Substitutions in a minibinder against homeobox-leucine zipper protein ROC8

The target is homeobox-leucine zipper protein ROC8: MDSSYGGNGSGEEETSNSQKGKKQYHRHSTQQIQQLEAFYKECPHPDKNQRQQLSRELGLDQKQIKFWFQNKRTQIKAQNERADNNALRAENERIHCENLAMQEALKKHHLSFL

The starting binder is: GVSIIQARELFARATPDEEDLNFFFQFFLMVLDEAADDDDDDADFDADDLISFDDFRLLLRRFKEIARYYLANQ

All structures and effects reported here come from computational predictions of the complex, and none is measured.

With arginine in place of Gln26, leucine in place of Phe45 and glycine in place of Ala47 in the binder, binding is expected to decrease relative to the starting design. Originally, Gln26 in helix 2 lies against target Phe67. In the binder's long loop, the Phe45 backbone hydrogen-bonds to target Arg73, and Ala47 rests on target Thr74 and Lys77. The mutant cannot be placed reliably on the target, and no single substitution can be blamed. The starting design remains the running best.

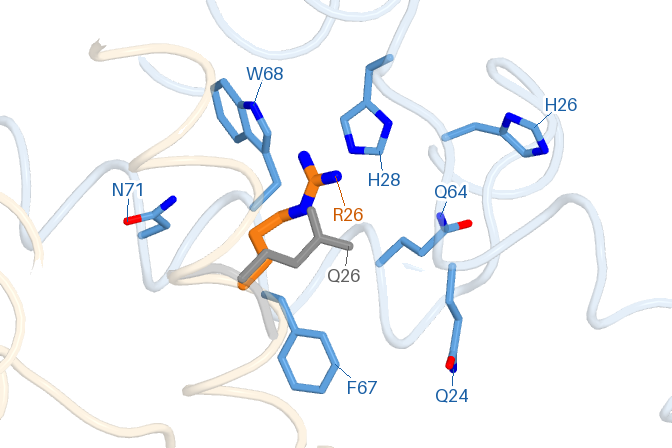
Arginine (orange) in place of binder Gln26 (gray) is overlaid on the earlier pose, with target residues including His28, Gln64, Phe67 and Trp68 in blue. Dashes in these pictures mark polar contacts in a single prediction; the description keeps to bonds found in a majority of the models.

Were the binder to take on only isoleucine in place of Phe45, the predicted result would be an improvement in binding. The backbone hydrogen bond to target Arg73 persists while the binder shifts position. The smaller, branched side chain may suit the loop's bound shape better. This mutant becomes the running best.

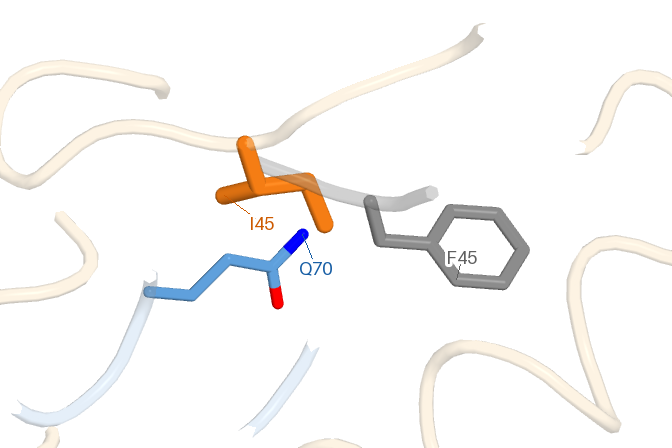
Isoleucine in place of binder Phe45 is shown with target Gln70.

Relative to the running best, leucine in place of Ala14 greatly weakens the modelled association. Ala14, in binder helix 1, has no stable contact with the target, and the mutant's placement is uncertain. The larger side chain might disturb the binder's own packing, but the contacts give no explanation.

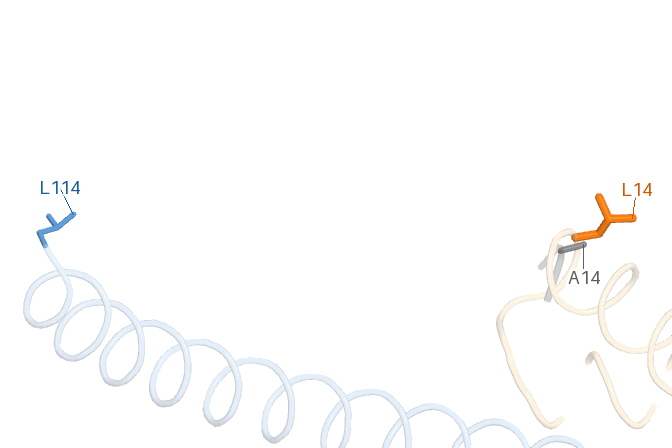
Leucine in place of binder Ala14 is shown with target Leu114.

Once the binder carries isoleucine in place of Leu60 and glutamine in place of Asn73, binding is expected to increase. Both lie in helix 3. Position 60 makes no lasting target contact with either residue, whereas the longer Gln73 just reaches target Tyr25. Binder Met30 also gains packing against target Gln24. The two contributions cannot be separated, and both substitutions are carried forward.

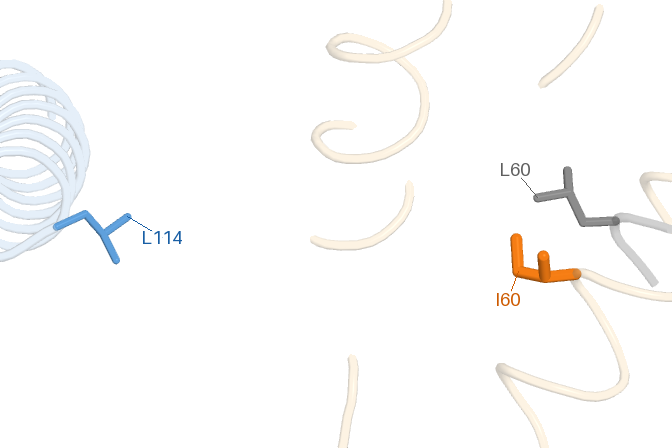
Isoleucine in place of binder Leu60 is shown with target Leu114.

Were this new running best to take on leucine in place of Ala14, the result would be a large loss of predicted binding. Again the alanine has no steady partner on the target, and the mutant has no dependable bound arrangement. The helix 3 substitutions do not make leucine tolerable here.

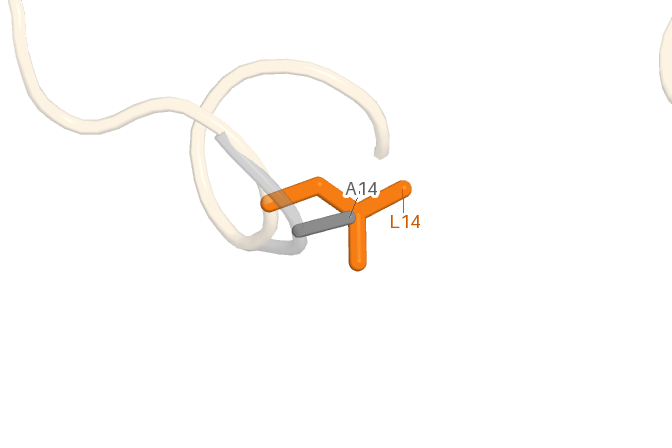
Leucine in place of binder Ala14 is shown, with no target residue close enough to draw.

Compared with the running best, alanine in place of Lys64 sharply weakens the computed association. Neither residue at this helix 3 position engages the target, yet the binder moves and its Met30 picks up a contact with target Tyr25. The lysine may support the binder's own structure, although the interface contacts do not account for the loss.

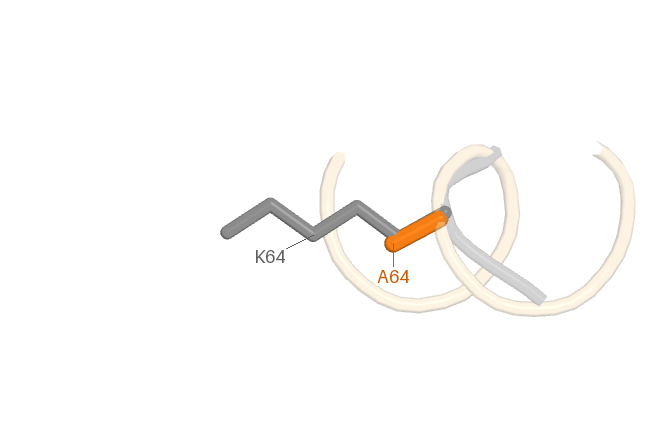
Alanine in place of binder Lys64 is shown with the old binder overlaid on the new pose and no target residue nearby.

With aspartate in place of Glu19, isoleucine in place of Phe27 and glutamate in place of Arg61, binding is expected to increase over the running best. In helix 2, Glu19 makes a backbone hydrogen bond to target Arg27, which Asp19 only grazes in this model. Phe27 lies against target Gln24 and Tyr25, and Ile27 keeps only the latter. The binder shifts, and its Met30 likewise trades target Gln24 for Tyr25. Position 61 in helix 3 stays out of the interface. Hydrophobic packing around target Tyr25 may improve, or added negative charge may suit this lysine- and arginine-rich site, but neither effect is isolated. All three substitutions are kept.

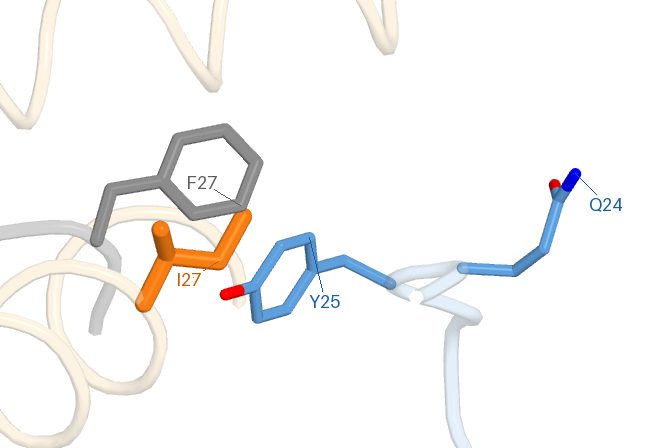
Isoleucine in place of binder Phe27 is shown with target Gln24 and Tyr25.

Were the binder to adopt proline in place of Ala47, a loss of binding would be expected. Proline preserves the packing against target Thr74 and Lys77, and binder Asp41 gains a salt bridge to target Lys63. However, binder Asp44 loses its hydrogen bond to target Gln70, and binder Phe25 leaves target Asn71. Proline restricts the backbone, so it may hold the loop in a less suitable shape.

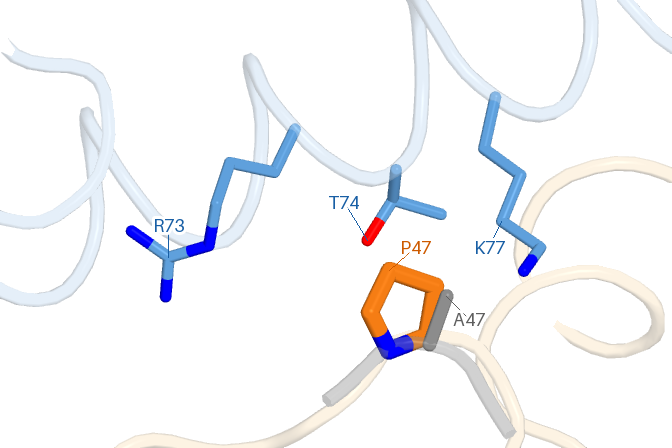
Proline in place of binder Ala47 is shown with target Arg73, Thr74 and Lys77.

Relative to the running best, phenylalanine in place of Arg8, isoleucine in place of Glu34 and glutamate in place of Asp48 greatly weaken the predicted association. Beforehand, Arg8 in helix 1 hydrogen-bonds to target Asn71 and lies along target Thr74 and Gln75. Binder Glu34 and Asp48 form salt bridges with target Lys23 and Lys77, respectively. The mutant yields no trustworthy placement. The two nonpolar side chains cannot supply the polar interactions they replace, a plausible cause, though each substitution's share is unknown.

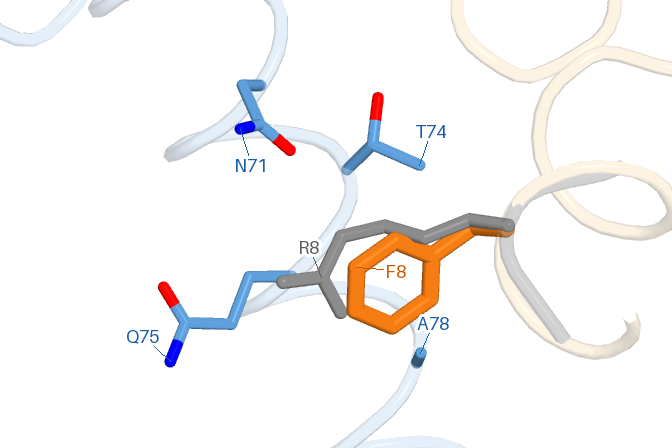
Phenylalanine in place of binder Arg8 is overlaid on the earlier pose, with target Asn71, Thr74, Gln75 and Ala78.

Once leucine in place of Ala14 is combined with glutamate in place of Asp41, binding is expected to decrease. Position 14 remains without a stable target contact. In the loop, Glu41 keeps the backbone hydrogen bond to target Arg51 and adds one to target Lys66. Given its earlier results, the leucine is the likelier liability, but the glutamate is not tested alone.

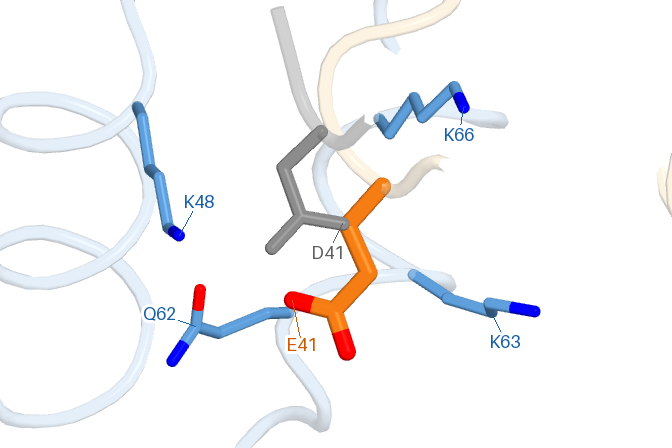
Glutamate in place of binder Asp41 is shown with target Lys48, Gln62, Lys63 and Lys66.

Were the binder to take on glutamate in place of Leu50, predicted binding would improve. Neither residue at this loop position contacts the target consistently, so no direct interaction explains the gain. Another acidic group may strengthen long-range attraction to the basic target surface. The substitution joins the running best.

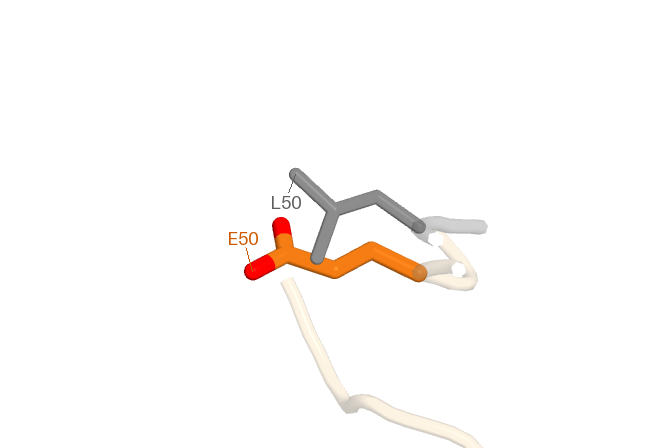
Glutamate in place of binder Leu50 is shown, with no target residue close enough to draw.

Against the running best, phenylalanine in place of Asp42 severely weakens the modelled association. This loop aspartate sits against target Lys48 and forms a salt bridge with target Arg51, while the phenylalanine finds no lasting partner. An uncharged aromatic ring appears to be a poor substitute for a carboxylate beside these basic residues.

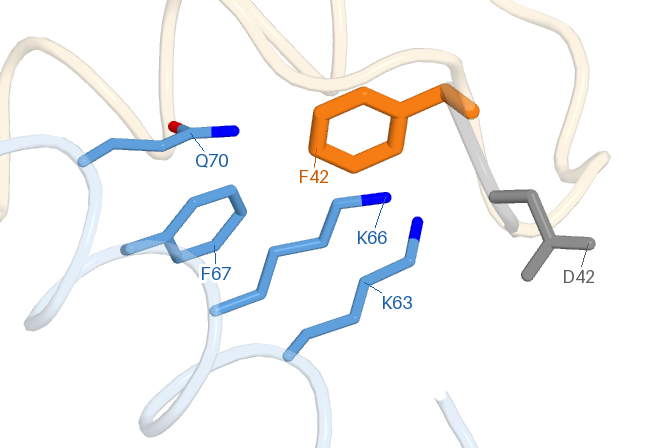
Phenylalanine in place of binder Asp42 is shown with target Lys63, Lys66, Phe67 and Gln70, with the old binder overlaid on the new pose.

With serine in place of Asp20, binding is expected to fall below that of the running best. Asp20 in helix 2 forms a salt bridge with target Arg27, which the short, neutral serine scarcely reaches. Binder Phe23 also loses its packing against target His26. The charge pair probably helps hold this end of the helix against the target loop.

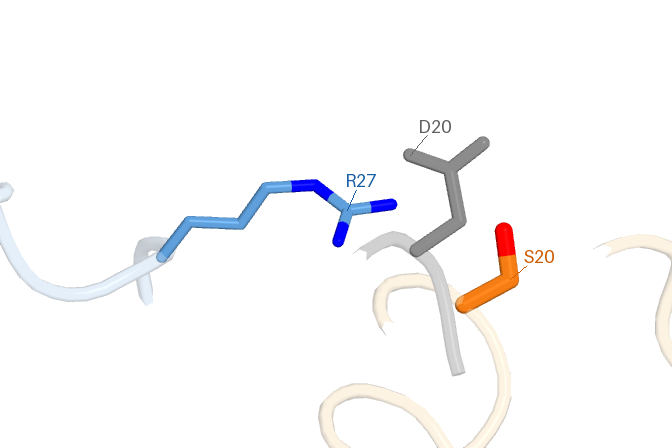
Serine in place of binder Asp20 is shown with target Arg27.

Were the binder to carry glutamine in place of Asp20, the predicted result would be a loss of binding. Glutamine is longer than serine, yet it too only brushes target Arg27. Since both neutral polar residues fall short, the negative charge seems to be what matters here.

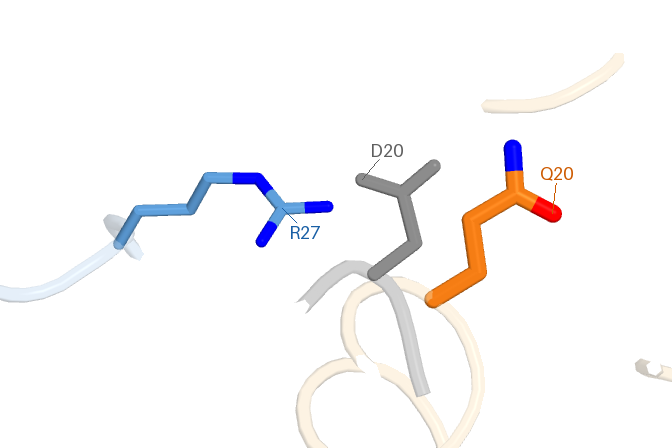
Glutamine in place of binder Asp20 is shown with target Arg27.

Relative to the running best, glutamate in place of Asp46 weakens the computed association. The salt bridge to target Arg73 survives, but the binder shifts, and its Ile45 exchanges the backbone hydrogen bond to that arginine for packing against target Gln70. With charge unchanged, the extra methylene group probably pushes the loop out of its preferred alignment.

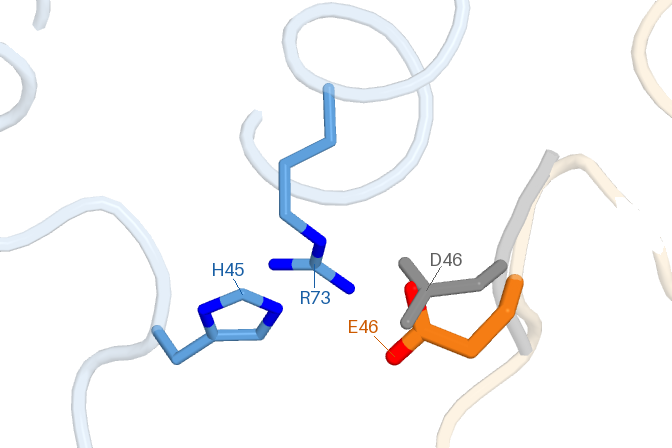
Glutamate in place of binder Asp46 is shown with target His45 and Arg73, with the old binder overlaid on the new pose.

Once the binder has alanine in place of Thr15 and histidine in place of Asp33, binding is expected to decrease steeply. Loop position 15 has no regular target contact before or after. In helix 2, His33 retains the packing against target Phe67 but lacks the aspartate's salt bridge to target Lys63. Binder Ile45 and Asp46 also lose their hydrogen bond and salt bridge to target Arg73. The missing charge is the more evident explanation, although a role for position 15 cannot be excluded.

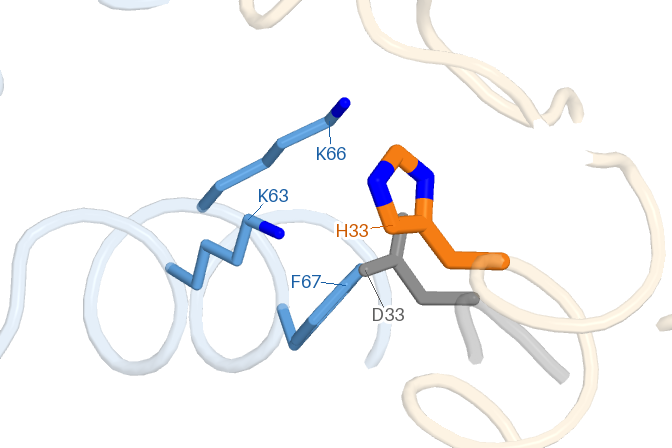
Histidine in place of binder Asp33 is shown with target Lys63, Lys66 and Phe67.

Were the binder to take on tyrosine in place of Ala43 and aspartate in place of Phe53, modelled binding would decline. Loop position 43 keeps its backbone hydrogen bond to target Lys66, and position 53 in helix 3 stays off the interface, so the contacts leave the decline unexplained. Replacing an aromatic residue with a charged one may unsettle the binder's fold.

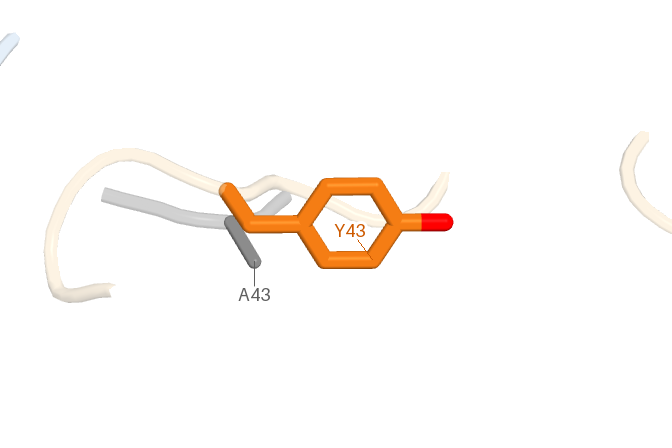
Tyrosine in place of binder Ala43 is shown with the old binder overlaid on the new pose and no target residue near enough to draw.

Compared with the running best, tyrosine in place of Phe24, tyrosine in place of Ala43 and aspartate in place of Phe53 weaken the predicted association. The backbone hydrogen bond from position 43 to target Lys66 again persists, and positions 24 and 53 have no firm target contact in either form. The added hydroxyl in helix 2 does not rescue the other two substitutions.

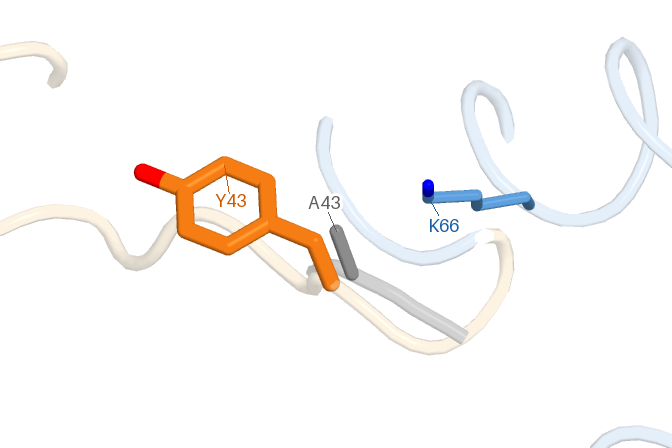
Tyrosine in place of binder Ala43 is shown with target Lys66.

The best design overall carries Asp19, Ile27, Ile45, Glu50, Ile60, Glu61 and Gln73. It is predicted to bind far better than the starting design, through a confidently modelled interface. Its sequence is: GVSIIQARELFARATPDEDDLNFFFQIFLMVLDEAADDDDDDADIDADDEISFDDFRLLIERFKEIARYYLAQQ

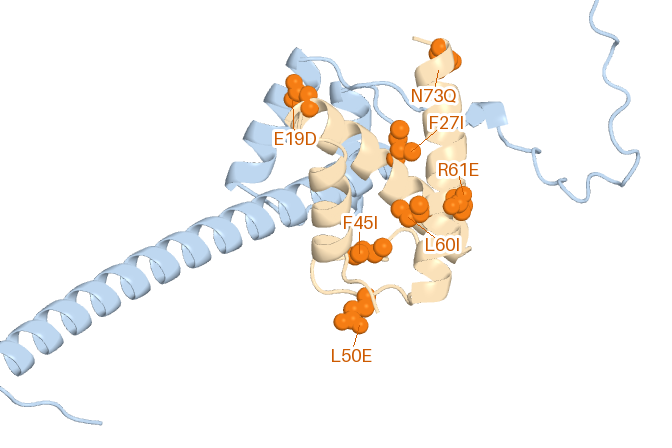
The final complex is shown with the target in pale blue, the binder in pale orange and the side chains that differ from the start as orange spheres.

The predictions favor a binder that meets this target's basic residues with acidic side chains. Binder Asp20, Asp42 and Asp46 pair with target Arg27, Arg51 and Arg73, respectively, and single substitutions support aspartate at each, even over glutamate at position 46. Binder Glu9, Asp33, Asp44 and Asp48 add salt bridges to target Arg82, Lys63, Arg73 and Lys77. Glutamate is also favored over leucine at position 50, outside direct contact.

The favored design covers the target's aromatic residues with hydrophobic side chains: binder Phe23, Ile27, Met30 and Ile66 on target Tyr25, and binder Leu29 and Met30 on target Phe67. Binder Ile5 and Ala47 rest on target Thr74 and Lys77. Polar side chains complete the interface, with binder Arg8 hydrogen-bonding to target Asn71 and binder Gln26 to target His28 and Gln64. The long loop also binds through its backbone, and fares better with isoleucine than phenylalanine at position 45. The predictions disfavor neutralizing the paired aspartates, proline at position 47, and leucine at 14 or alanine at 64, two positions that matter despite having no steady contact with the target.